# Designing a nanobody against a histidine phosphatase family protein

The target is a histidine phosphatase family protein from Bacillales. Its binding site consists mostly of helices and loops, mixing charged side chains with aromatic patches.

Target sequence: MTTIAFIRHGETDWNIERRAQGCMDIPLNEQGIKQARALAERLRAEKWDAIYASPLSRAFKTAEAIQELTGLDIVPDDRLREISFGETEGTTEAERIERWGEDWIQLELGRETNELADIRWQEVLREIVQNHENQKVLIVTHGALLVRIYKSLLQDKTDKWYGLNNTSLSIFKLQDQNWSCELFNCQKHLEEANTI

Starting nanobody: QLQLVETGGGLVKPGGSLRLSCVVSGFTVSDYYMAWVRQAPGKELEWVSSIDGRDGTSYYEDSVKGRFTISTDNAKNTLYLQMSSLKPEDTAVYYCARIDDLTYDLAYWGQGTQVTVSS

The two are predicted to dock like this:
Amino acid sequence: MTTIAFIRHGETDWNIERRAQGCMDIPLNEQGIKQARALAERLRAEKWDAIYASPLSRAFKTAEAIQELTGLDIVPDDRLREISFGETEGTTEAERIERWGEDWIQLELGRETNELADIRWQEVLREIVQNHENQKVLIVTHGALLVRIYKSLLQDKTDKWYGLNNTSLSIFKLQDQNWSCELFNCQKHLEEANTI
Amino acid sequence: QLQLVETGGGLVKPGGSLRLSCVVSGFTVSDYYMAWVRQAPGKELEWVSSIDGRDGTSYYEDSVKGRFTISTDNAKNTLYLQMSSLKPEDTAVYYCARIDDLTYDLAYWGQGTQVTVSS
Repeated sequence: MTTIAFIRHGETDWNIERRAQGCMDIPLNEQGIKQARALAERLRAEKWDAIYASPLSRAFKTAEAIQELTGLDIVPDDRLREISFGETEGTTEAERIERWGEDWIQLELGRETNELADIRWQEVLREIVQNHENQKVLIVTHGALLVRIYKSLLQDKTDKWYGLNNTSLSIFKLQDQNWSCELFNCQKHLEEANTI
Repeated sequence: QLQLVETGGGLVKPGGSLRLSCVVSGFTVSDYYMAWVRQAPGKELEWVSSIDGRDGTSYYEDSVKGRFTISTDNAKNTLYLQMSSLKPEDTAVYYCARIDDLTYDLAYWGQGTQVTVSS
């Protein structure tokens, strides 16, 4: 049985501004750093075996907060990067509508397809599971990619939205080739840290 | 132009019920993923429930599952959250939100409505 804890990176200024980040390397803001520290304090209470992270600084810095308290080395992996949003990176929805019209989502603006994203996260997850049998692994990545991962692991047949929180923690267990969700989109660590 | 207006909050005793409404203008609710999110005093924004406006499929955060129901009335272009068996920990400002189809983050949300669950 392998346990995977998925983590969305901490807050950035572009999260506040509602700007698409994609492959752009936007750093954590001050609140994002605090969130990452609160998450790390929560996670240090258990034994973890490995940390994998997207190399984008917002994800990698979130993972570094965990490394500081657990001593685990971070394994960066490009396949854990956010979905590329192509020409729409750096834009708000209002800006996309103004520039390309209300039907902008139907245009070919260079967004990485769901099929290509699914190929890369499935490859890296398979490798992680193979290398960490009976272990507990942390994966720090991004919101849009996590929606793809969760849709698959929950066997969701529609394009459903879950509203993932910054530094959210979701825990899945793989047993006999079957995934089960033990915890989903939890931010309990922020309740304790943000109480004054 | 684009507007989401939440109403229906208030003070209620534990075990009570409230129905939140979100009247939407500037876009059609049935074309989007919509959500209710909440923010308790001194805490971060928390996802509560989502609905795919296109097919009505809905999802709930574990602590509200079985107590809350998200729904839409497409004729009124309105999103609802029916809350029952309310607990003190449900105390928060509740926001109606549209999800960004590109990023899956919140694209727009209203000013919110206060729900207070207290003896």

All structures and binding effects here are computed, not measured. Numbering runs sequentially along each chain, without an antibody scheme. Substitutions are always in the binder.

## 1. Positions 50 and 102

This variant has glutamate in place of Ser50, which grazes target Trp161, and isoleucine in place of Leu102, which rests against target Phe85, Arg96, Trp104 and Arg111. One would expect it to bind more weakly than the starting design. Glu50 hydrogen-bonds to the target's Trp161 backbone, but Ile102 trades target Arg111 for Ala20, perhaps fitting the patch less well.

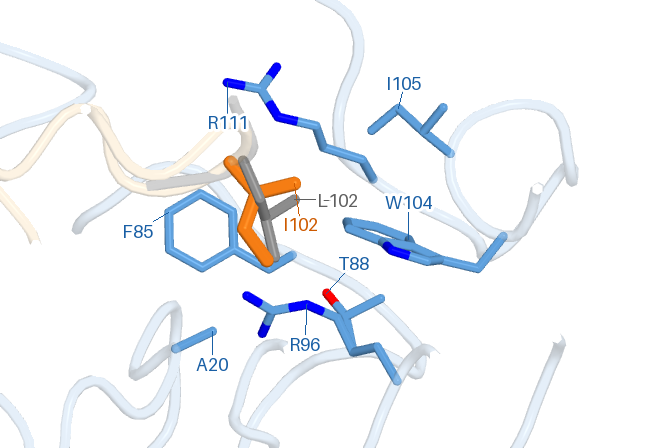
Isoleucine (orange) in place of Leu102 (gray), with target residues including Phe85, Trp104 and Arg111 in blue. Here and below, any dashes link polar atoms that lie close in one sampled model; the discussion ignores those that don't recur across predictions.

## 2. Positions 55, 100 and 105

Serine goes in place of Asp55, glycine in place of Asp100 and glutamate in place of Asp105. Asp55 has no steady partner, while the others form salt bridges with target Arg96 and Arg8, respectively. As a result, predicted affinity decreases sharply. No reliable pose emerges, possibly because those bridges are disturbed.

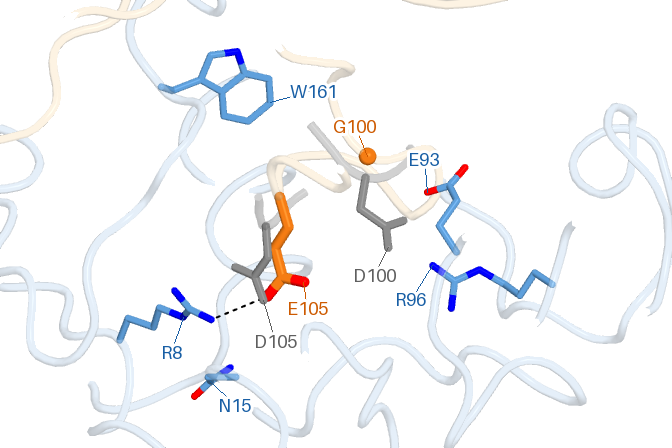
Glycine at 100 and glutamate at 105, with target Arg8, Glu93 and Arg96.

## 3. Positions 33 and 52

Here we have arginine in place of Tyr33, which lies along target Asp159 to Trp161, and asparagine in place of Asp52, which skims target Asp159. This variant should bind more tightly than the running best. Both new residues hydrogen-bond to Asp159, Arg33 through the target's backbone. Removing a negative charge beside that aspartate plausibly helps. Both substitutions carry forward.

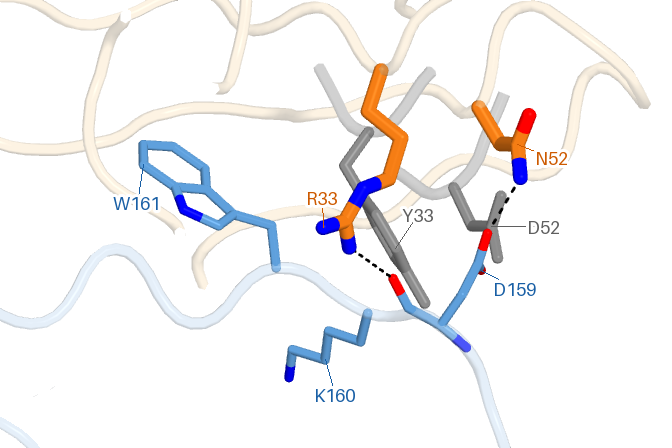
Arginine at 33 and asparagine at 52, with target Asp159, Lys160 and Trp161.

## 4. Positions 100 and 106

Methionine goes in place of Asp100, the partner of target Arg96, and aspartate in place of Leu106, which contacts target Arg18 and Trp161. The predicted effect on affinity is strongly detrimental. There is no trustworthy pose, and losing either a salt bridge or a hydrophobic contact could be responsible.

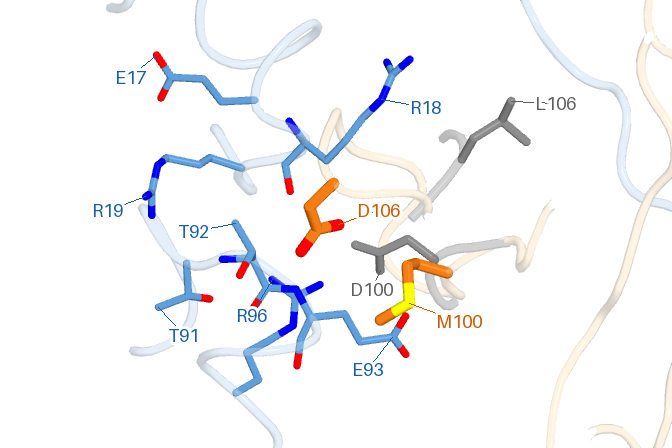
Methionine at 100 and aspartate at 106, overlaid on the earlier pose, with target Arg18 and Arg96.

## 5. Positions 33, 52 and 100

This puts tyrosine in place of Arg33 and lysine in place of Asn52, both bonded to target Asp159, plus tyrosine in place of Asp100, paired with target Arg96. One would expect far weaker binding than with the running best. The binder cannot be placed reliably, and the missing Asp100 is a recurring suspect.

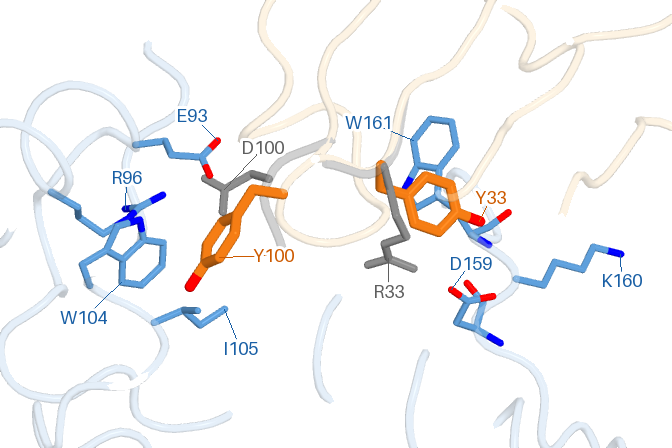
Tyrosines at 33 and 100, overlaid on the earlier pose, with target Arg96 and Asp159.

## 6. Positions 32, 105 and 106

Isoleucine goes in place of Tyr32, valine in place of Asp105 and tryptophan in place of Leu106. On the target, the first brushes Glu93, the second pairs with Arg8 and the third contacts Arg18 and Trp161. With these changes, predicted affinity roughly holds, and the running best stays.

In a shifted pose, Val105 meets target Gly143 and Ala144, and Trp106 leans on target Arg18. New packing may offset the lost salt bridge.

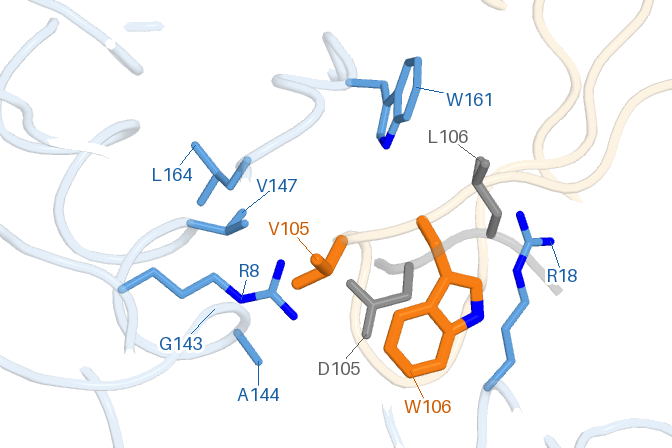
Valine at 105 and tryptophan at 106, with target Arg8, Arg18 and Ala144.

## 7. Positions 33, 52 and 100

With tyrosine in place of Arg33 and aspartate in place of Asn52, two partners of target Asp159 revert. Asparagine goes in place of Asp100, which bridges to target Arg96. The variant should bind far less tightly than the running best. No dependable pose appears, although only Asn100 distinguishes it from the start, suggesting that the charge there matters.

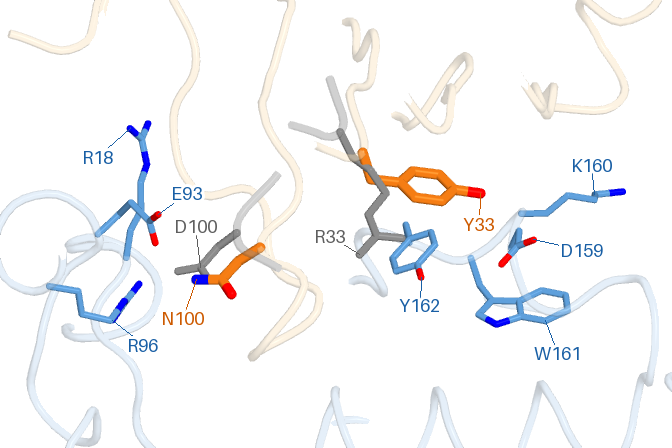
Tyrosine at 33 and asparagine at 100, with target Arg96, Asp159 and Trp161.

## 8. Positions 99 and 101

Next comes leucine in place of Ile99, which sits against target Trp161, and glutamate in place of Asp101, which just reaches target Ile105. The predicted effect on affinity is beneficial. The pose shifts, Leu99 loosens its contact, and Glu101 packs against target Ile105, probably through its extra length. Binder Tyr32 and Glu44 also gain hydrogen bonds, so the credit is hard to assign. Both substitutions carry forward.

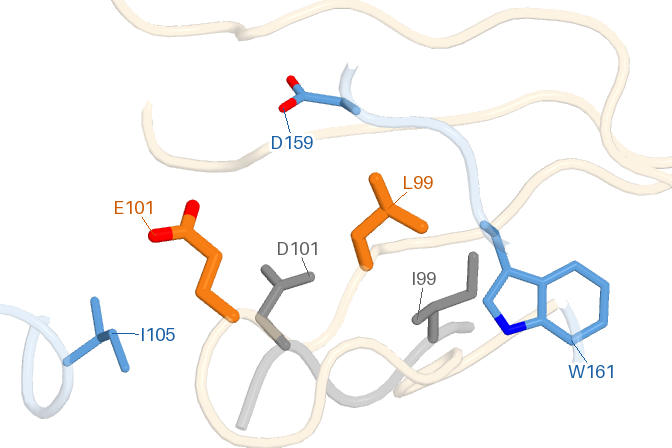
Leucine at 99 and glutamate at 101, with target Ile105 and Trp161.

## 9. Positions 33, 99 and 106

Tyrosine goes in place of Arg33, now salt-bridged to target Asp159, and isoleucine in place of both Leu99 and Leu106, which respectively graze and press on target Trp161. One would expect tighter binding than with the running best.

The pose shifts again, and all three new residues pack against Trp161, joined by binder Ala35. Tyr33 also hydrogen-bonds to the target backbone. Better enclosure of the tryptophan is a likely reason, and all three carry forward.

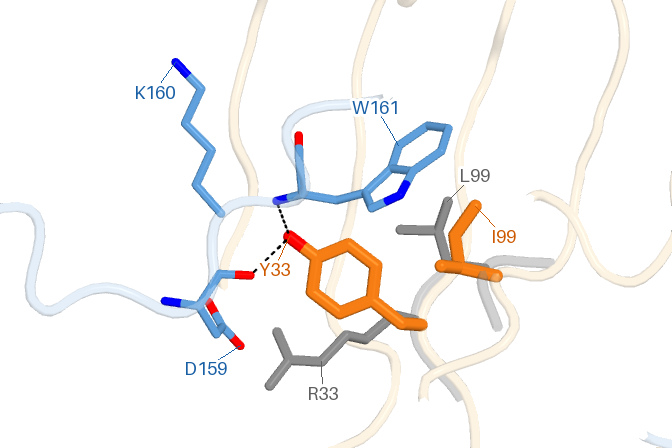
Tyrosine at 33 and isoleucine at 99, with target Asp159 and Trp161 and the old binder overlaid on the new pose.

## 10. Positions 52, 100 and 106

This variant has aspartate in place of Asn52, glutamate in place of Asp100 and leucine in place of Ile106, whose target partners include Asp159, Arg96 and Trp161, respectively. As a result, predicted affinity decreases sharply. Glu100 keeps the salt bridge, but Asp52 loses its partner and Leu106 moves to target Gly163. The bridge alone is apparently not enough.

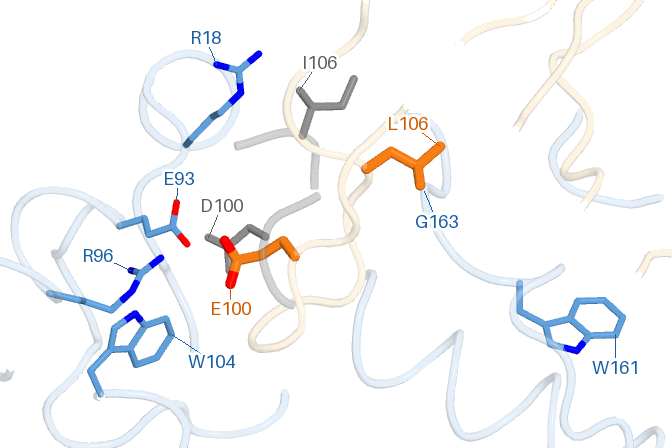
Glutamate at 100 and leucine at 106, with target Arg96, Trp161 and Gly163.

## 11. Positions 52 and 105

Glutamate goes in place of Asn52, bonded to target Asp159, and tryptophan in place of Asp105, paired with target Arg8. This variant should bind far less tightly than the running best. Without a credible pose, repulsion from Asp159 and crowding by the tryptophan are only guesses.

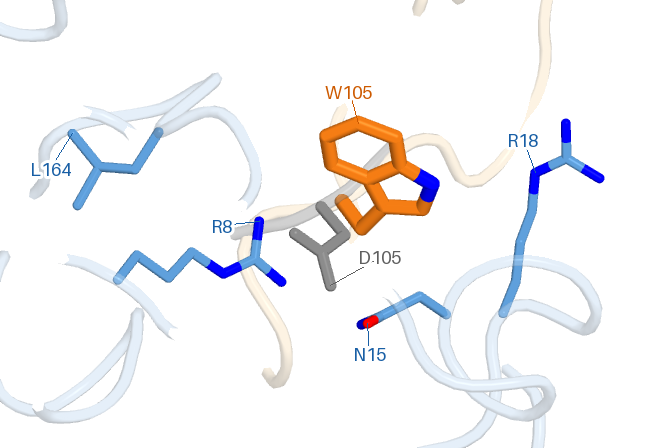
Tryptophan at 105, with target Arg8, Asn15 and Arg18.

## 12. Positions 33, 100 and 106

Here proline goes in place of Tyr33, and arginine in place of both Asp100 and Ile106. Tyr33 and Ile106 contact target Trp161, while Asp100 pairs with target Arg96. The predicted effect on affinity is strongly detrimental.

In a shifted pose, Pro33 disengages, Arg100 meets target Ile105 and Arg106 bridges to target Glu11. The new contacts seemingly cannot replace the old ones.

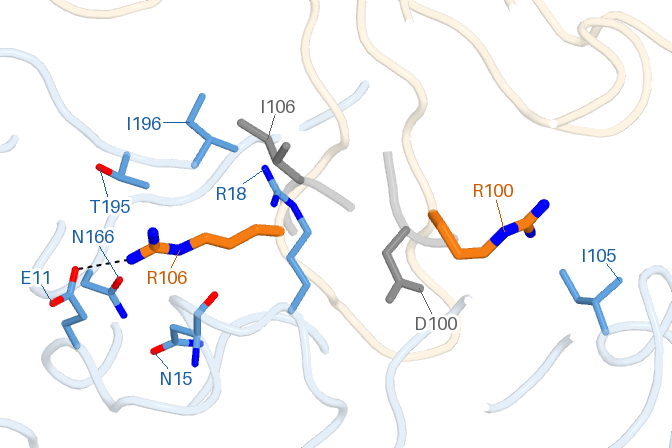
Arginines at 100 and 106, with target Glu11, Arg18 and Ile105.

## 13. Positions 52 and 98

Threonine goes in place of Asn52, bonded to target Asp159, and proline in place of Arg98, salt-bridged to target Glu93. One would expect weaker binding than with the running best. Thr52 only grazes its partner and Pro98 has none, so either lost polar interaction could explain the drop.

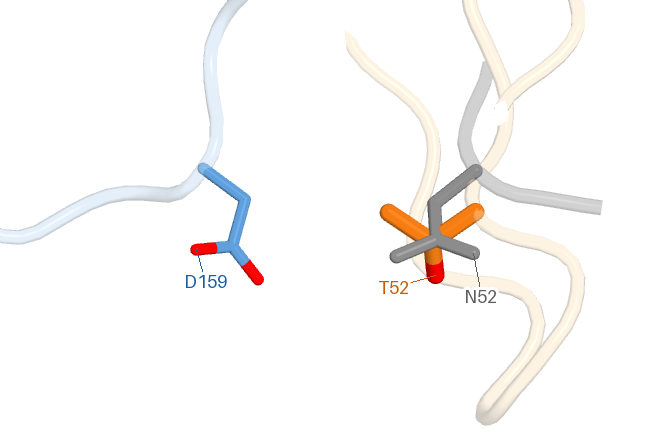
Threonine at 52, with target Asp159.

## 14. Positions 55, 99 and 102

This puts lysine in place of the unengaged Asp55, valine in place of Ile99, against target Trp161, and proline in place of Leu102, on the target's Phe85 patch. As a result, predicted affinity decreases. Lys55 bridges to target Asp159 and Val99 keeps its contact, but Pro102 loses target Phe85 and Arg96, which may outweigh the gain.

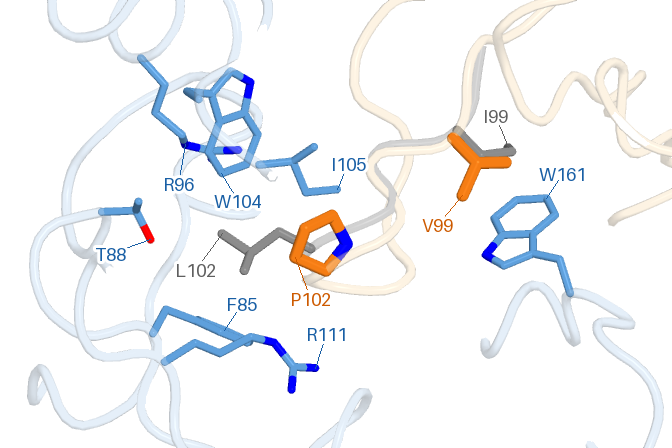
Valine at 99 and proline at 102, with target Phe85, Trp104 and Trp161.

## 15. Positions 33, 50 and 100

Lysine goes in place of Tyr33 and glycine in place of Ser50, both beside target Trp161, with threonine in place of Asp100, the partner of target Arg96. The variant should bind far less tightly than the running best. Lys33 bridges to target Asp159, Gly50 changes little and Thr100 hydrogen-bonds to target Glu93. Losing the Arg96 bridge and Tyr33's hydrogen bonds probably costs more.

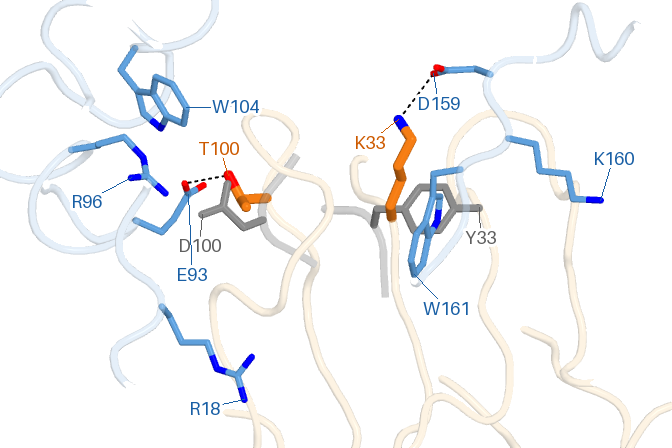
Lysine at 33 and threonine at 100, with target Glu93, Arg96 and Asp159.

## 16. Positions 100, 103 and 108

Tyrosine goes in place of Asp100, methionine in place of Thr103 and histidine in place of Tyr108. On the target, the old residues respectively pair with Arg96, touch Ala20 and Phe85, and skim Glu93. The predicted effect on affinity is strongly detrimental.

All three new residues pack against the target, but the pose shifts, the salt bridge disappears and binder Leu102 leaves target Phe85 and Arg96. Added packing seems a poor exchange.

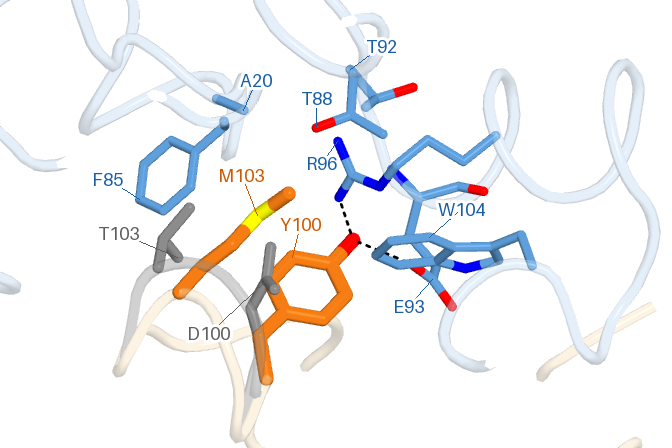
Tyrosine at 100 and methionine at 103, with target Phe85, Arg96 and Trp104.

## What the predictions favor

The best design is variant 9, predicted to bind far better than the start, with a confidently modelled interface. Its net changes are asparagine in place of Asp52, glutamate in place of Asp101 and isoleucine in place of Leu106.

Final nanobody: QLQLVETGGGLVKPGGSLRLSCVVSGFTVSDYYMAWVRQAPGKELEWVSSINGRDGTSYYEDSVKGRFTISTDNAKNTLYLQMSSLKPEDTAVYYCARIDELTYDIAYWGQGTQVTVSS

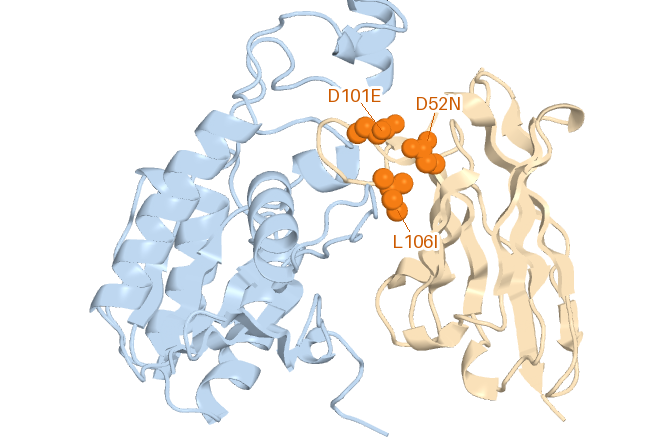
The final complex, with the target pale blue, the binder pale orange and side chains that differ from the start as orange spheres.

The predictions favor surrounding target Trp161 with aromatic and aliphatic side chains, here binder Tyr33, Ile99 and Ile106. They also favor neutral, hydrogen-bonding Asn52 beside target Asp159, leucine at 102 on the target's Phe85 patch, and possibly the longer glutamate at 101. Binder Arg98, Asp100 and Asp105 complement target Glu93, Arg96 and Arg8, although one variant tolerates valine at 105.

Because substitutions come in groups, these preferences remain inferences. The clearest is to keep Asp100, since every variant replacing it, even with glutamate, is predicted to bind far worse. The predictions also discourage acids at 52, prolines at contact positions, and giving up established contacts for a new salt bridge.